Interface edits in a nanobody designed against a bacterial cyclase

A phenylalanine on a strand of the target, a bacterial cyclase, lay in a hydrophobic patch bordered by glutamate-bearing helices. This was the site of the nanobody (VHH) described here. All structures and effects came from computational prediction and scoring, and none was confirmed by experiment.

Target sequence: MQVTAKVTIQNATYEAWYDFFLSYADRRGNFVKNEKVEKISSNEAKVSFEIIDLEGLTELSASKEIIEKEAEMGVATEII

Starting nanobody sequence: EVQLVESGGGLVQPGGSLRLSCAASGFISAFAVLSWVRQAPGKGLEWVADIIPGLDITYYVDSVKGRFTISRDNAKKSLYLQMNSLRAEDTAVYYCARAVRLRGGRRLIDHRGQGTLVTVSS

Numbering ran sequentially along each chain, following no antibody scheme. Initially, the binder's CDR1 placed F27 against target I67, E70 and A71, and F31 against target F49, L57 and I79. CDR2 covered target M1 and L54, while CDR3 residues R101 and R103 formed salt bridges with target E55 and D53, respectively. Each variant was made from and compared with the template, the best design so far, and its edits were kept only if it replaced that template. Below, edited residues are the binder's, and their contacts are the target's.

Variant 1 changed A to P at position 30, which rested on T77, and A to S at 32, which had no steady contact. The modelled interface improved, and this became the template. P30 reached both T77 and I79, while S32 grazed S61. Proline may have stiffened CDR1 and added nonpolar contact, although neither edit was tested alone.

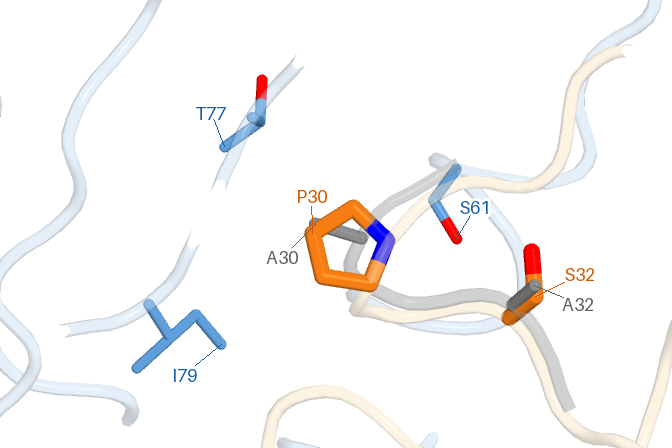
A to P at 30 and A to S at 32 near target S61, T77 and I79, with old side chains gray, new ones orange and target residues blue. These views use one predicted model apiece and draw its polar contacts as dashes; the discussion ignores those that don't recur across predictions.

Variant 2 changed I to N at position 52, G to F at 54 and R to S at 103. I52 had packed against L54 and T58, G54 had grazed I79, and R103 had formed salt bridges with D53, E55 and E59. The result was a far poorer predicted binder. It could not be placed reliably, plausibly because hydrophobic packing and charge pairing were removed together.

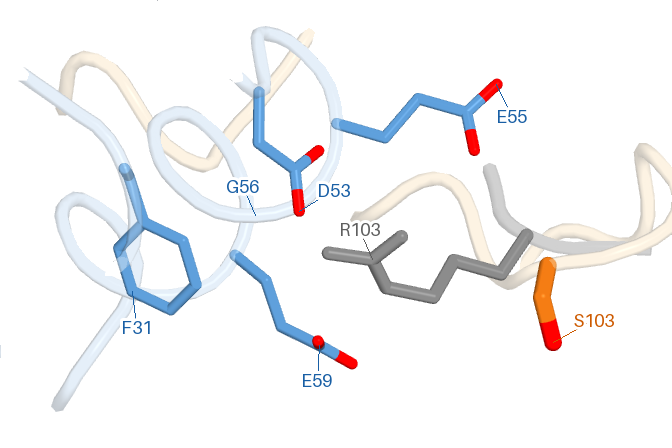
R to S at 103, overlaid on the template's pose, near target D53, E55 and E59.

Variant 3 changed D to G at position 56, which lacked steady contacts, and V to T at 100, which lay against A62. The pair was predicted to impair binding. G56 found no partner, while T100 touched E59 and A62; these contacts did not explain the decline.

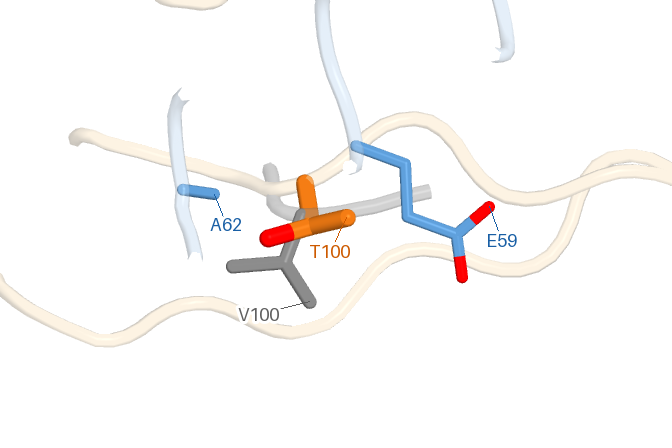
V to T at 100 beside target E59 and A62.

Variant 4 changed I to A at position 57, V to F at 100 and L to Y at 102, residues that had touched M1, A62 and E55, respectively. The modelled interface deteriorated sharply. No dependable pose emerged, so crowding of the helix by two aromatic rings remained only a possible cause.

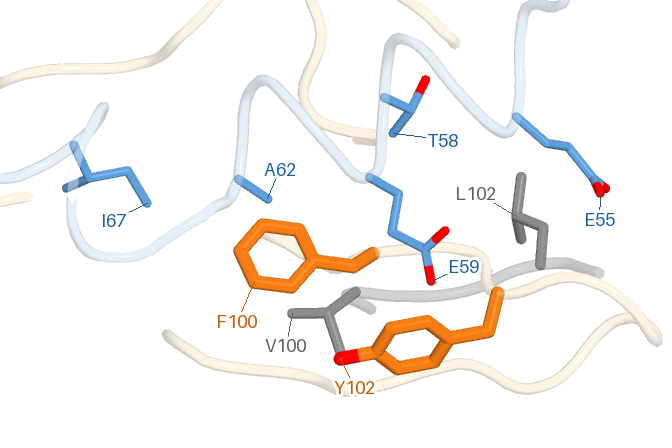
V to F at 100 and L to Y at 102, with target E55, E59 and A62.

Variant 5 changed S to G at position 29, V to T at 100 and L to P at 102. S29 had brushed S61, while V100 sat against A62 and L102 against E55. This was a far better predicted binder and became the template. G29 had no steady contact, P102 stayed on E55, and T100 kept A62 while forming a backbone-to-backbone hydrogen bond with E59. Elsewhere, binder F27 shifted from target A71 to A76 and T77, and binder R103 lost target D53. Since the same threonine had accompanied a decline in variant 3, context probably mattered, perhaps through proline shaping CDR3 against the helix.

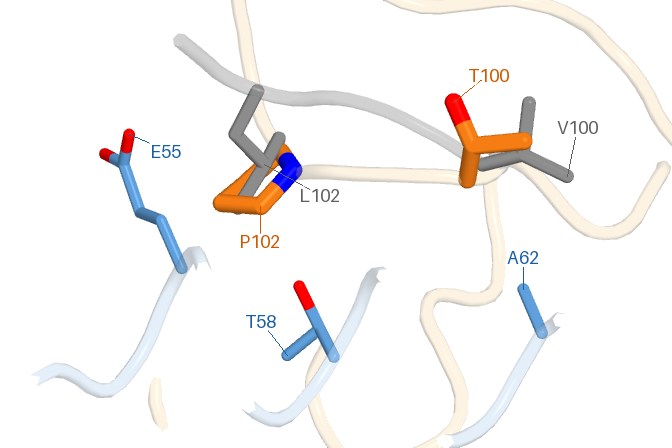
V to T at 100 and L to P at 102, with target E55, T58 and A62.

Variant 6 changed F to V at position 27, then lying on A76 and T77, and R to S at 98, which just reached I67. It was inferior by the score. Neither replacement held a contact, suggesting that valine was too short to stand in for the ring.

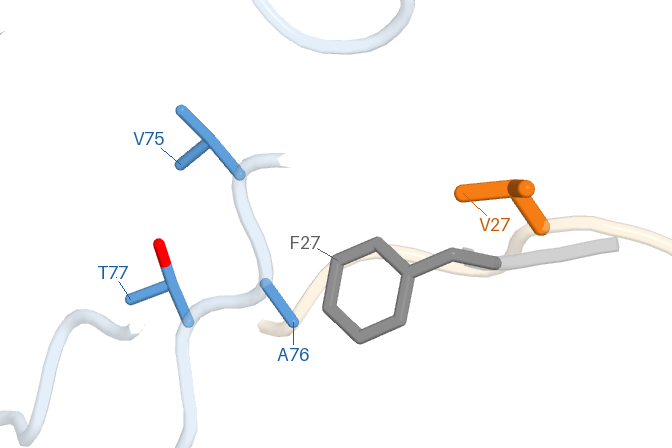
F to V at 27 near target V75, A76 and T77.

Variant 7 changed P to V at position 53, G to P at 104 and L to R at 108, none of which had steadily touched the target. The edits were predicted to improve binding, and all three entered the template. The new residues also stayed clear of the target, but binder F27 returned from target A76 and T77 to I67, E70 and A71, and binder P30 lost target I79. The benefit was presumably indirect, through loop shape.

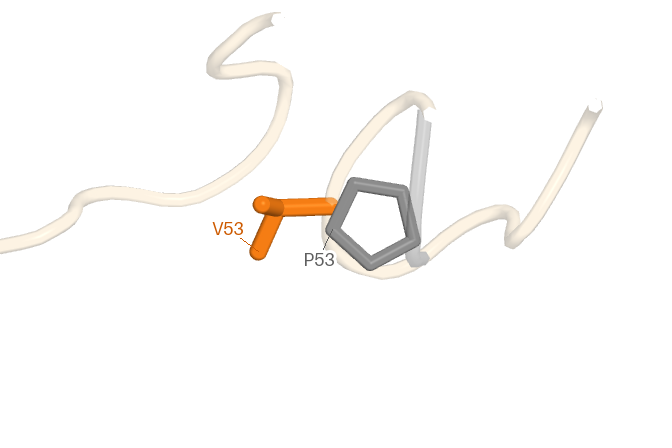
P to V at 53, with no target residue near enough to draw.

Variant 8 changed T to Y at position 100, R to Y at 101 and P to S at 102. In the template, T100 made backbone hydrogen bonds with T58 and E59 and touched A62, R101 formed salt bridges with E55 and E59, and P102 rested on E55 and T58. The modelled interface deteriorated greatly. Both tyrosines met the helix and S102 skimmed E59, but those hydrogen bonds and salt bridges vanished, as did binder R103's bridge to target E55. Packing apparently could not replace polar pairing on this acidic surface.

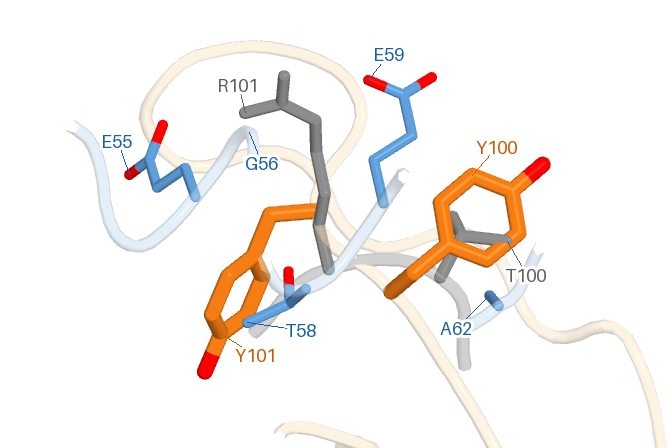
T to Y at 100 and R to Y at 101, with target E55, T58, E59 and A62.

Variant 9 changed R to I at position 98, at the edge of I67, and T to F at 100, hydrogen-bonded to T58 and E59. By the score it was far inferior. Neither new residue held a contact, and binder R101 lost its bridge to target E55. The ring probably kept CDR3 from seating closely.

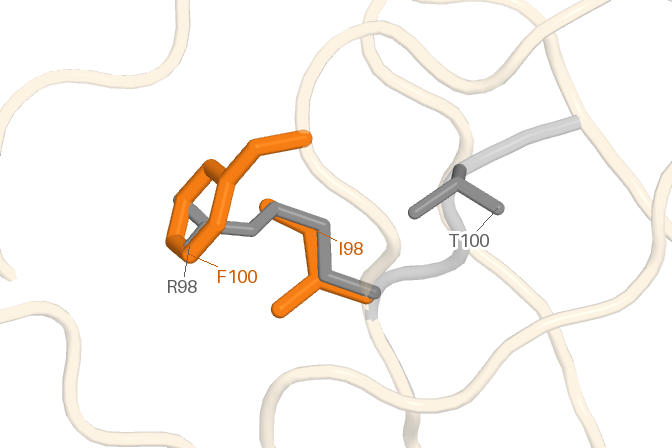
T to F at 100 and R to I at 98, with the old binder overlaid on the new pose and no target residue near enough to draw.

Variant 10 changed R to N at position 101, P to K at 102 and D to V at 110. R101 had paired with E55 and E59, P102 had lain on E55 and T58, and D110 had grazed A62. These edits were predicted to impair binding severely. N101 merely touched E59, K102 and V110 lacked steady contacts, and binder T100 lost its hold on the helix. Moving the positive charge one position along seemingly did not compensate.

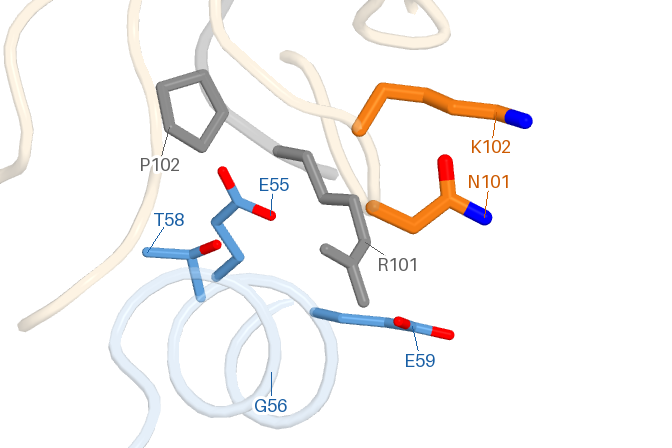
R to N at 101 and P to K at 102, with target E55, T58 and E59.

Variant 11 changed P to Y at position 30, I to V at 52 and R to L at 103. P30 had touched T77, I52 had covered L54 and T58, and R103 had paired with E55. A much poorer predicted binder resulted. Y30 gained a hydrogen bond to the T77 backbone, but V52 only brushed T58, and L103 only brushed E55. Lost packing and charge may have outweighed the new bond.

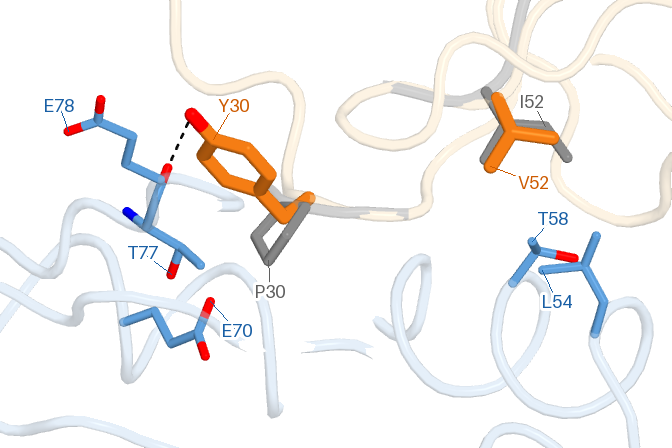
P to Y at 30 and I to V at 52, with target L54, T58 and T77.

Variant 12 changed F to L at position 27, G to N at 54 and I to R at 57. F27 had spanned I67, E70 and A71, G54 had skimmed I79, and I57 had lain on M1. The modelled interface deteriorated steeply. L27 scarcely reached A71, R57 stayed on M1, and N54 settled against target I79 while binder L55 lost it. Thinner hydrophobic coverage was a likely cause.

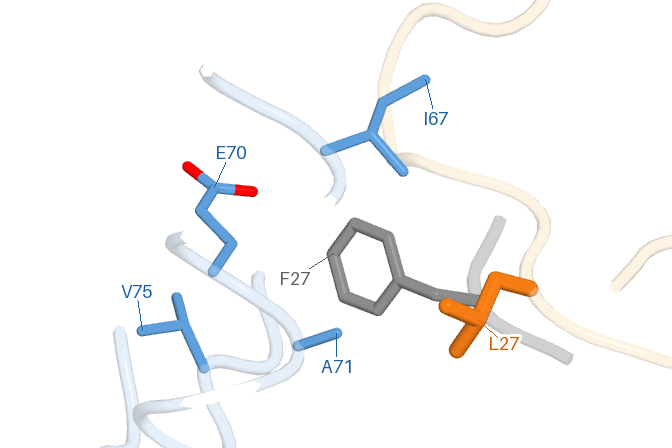
F to L at 27 near target I67, E70 and A71.

Variant 13 changed P to N at position 30, G to Y at 54 and R to T at 98. P30 had rested on T77, while G54 and R98 had lightly touched I79 and I67, respectively. It was greatly inferior by the score. Its placement was too uncertain to assign contacts, though replacing proline and glycine could have reshaped two loops.

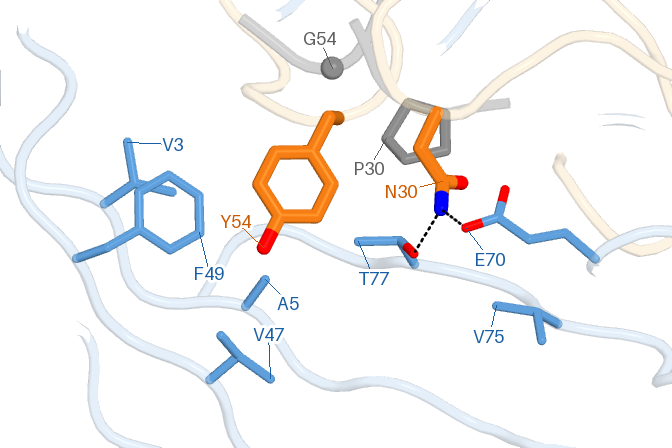
P to N at 30 and G to Y at 54, with target V3, F49, V75 and T77.

Variant 14 changed F to T at position 31, G to K at 54 and R to M at 98. Binder F31 had nestled among F49, L57 and I79, whereas G54 and R98 had marginal contacts with I79 and I67. The combination was predicted to impair binding heavily. No reliable pose was found, perhaps because small, polar threonine could not cover the hydrophobic patch.

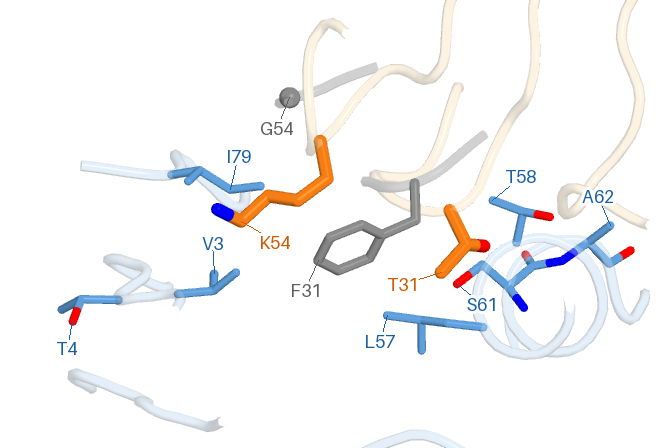
F to T at 31 and G to K at 54, overlaid on the template's pose, near target V3, L57 and I79.

Variant 15 changed F to H at position 31, G to L at 54 and R to L at 101. The old residues had, respectively, occupied the F49 patch, grazed I79 and paired with E55 and E59. This was a far poorer predicted binder. Its pose was uncertain, possibly because the edits offered a polar ring to a nonpolar patch and a nonpolar chain to glutamates.

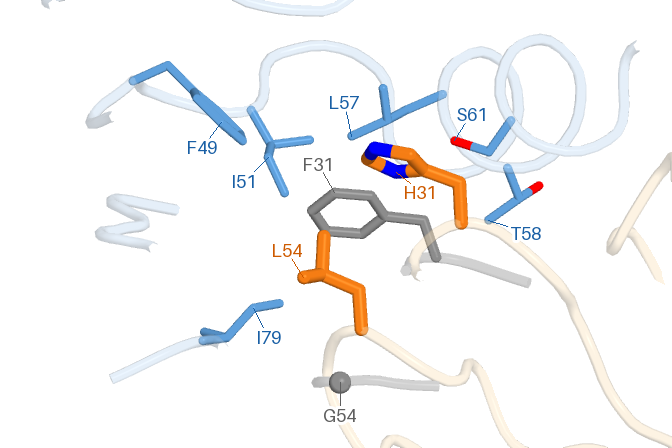
F to H at 31 and G to L at 54, overlaid on the template's pose, near target F49, L57 and I79.

Variant 16 changed P to Y at position 30, G to Y at 54 and I to V at 57, which had touched T77, I79 (faintly) and M1, respectively. The modelled interface deteriorated severely. Y30 contacted A76 and T77 and hydrogen-bonded to the T77 backbone, Y54 grazed I79, and V57 reached target M1 and L54. Binder T100 lost its hydrogen bond to target T58, but the contacts did not readily explain so large a decline.

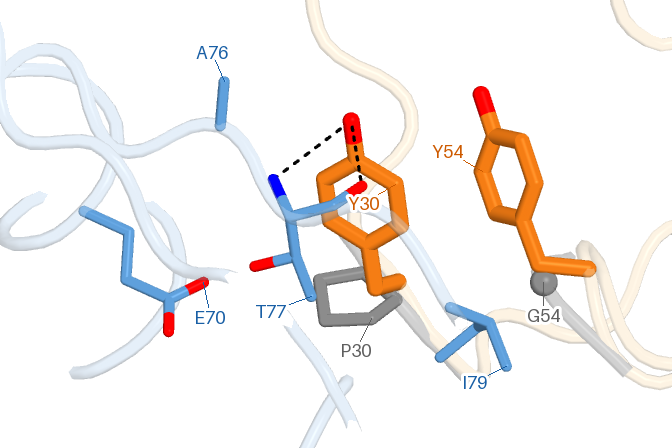
P to Y at 30 and G to Y at 54, with target A76, T77 and I79.

The best design overall was variant 7, a far better predicted binder than the start, with a confidently modelled interface. It carried P30 and S32 from variant 1, G29, T100 and P102 from variant 5, and its own V53, P104 and R108.

Final nanobody sequence: EVQLVESGGGLVQPGGSLRLSCAASGFIGPFSVLSWVRQAPGKGLEWVADIIVGLDITYYVDSVKGRFTISRDNAKKSLYLQMNSLRAEDTAVYYCARATRPRPGRRRIDHRGQGTLVTVSS

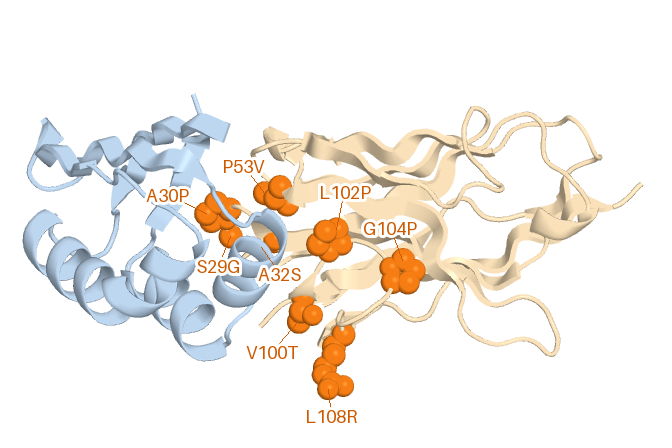
The final complex, with the target pale blue, the binder pale orange and side chains differing from the start as orange spheres.

The predictions favored a binder that covered the target's nonpolar surface: phenylalanine at 31 against F49, L57 and I79, another at 27 against I67, E70 and A71, proline at 30 on T77, and aliphatic side chains at 52, 55 and 57 over L54, I79 and M1. Along the target's acidic helix, they favored compact threonine at 100 with backbone hydrogen bonds to T58 and E59, proline at 102, and arginines at 101 and 103 pairing with the glutamates. They disfavored variants with aromatic rings at 100, any tested replacement of glycine at 54, or loss of either phenylalanine or either arginine. Because edits always came in groups, these preferences for individual positions remained inferences.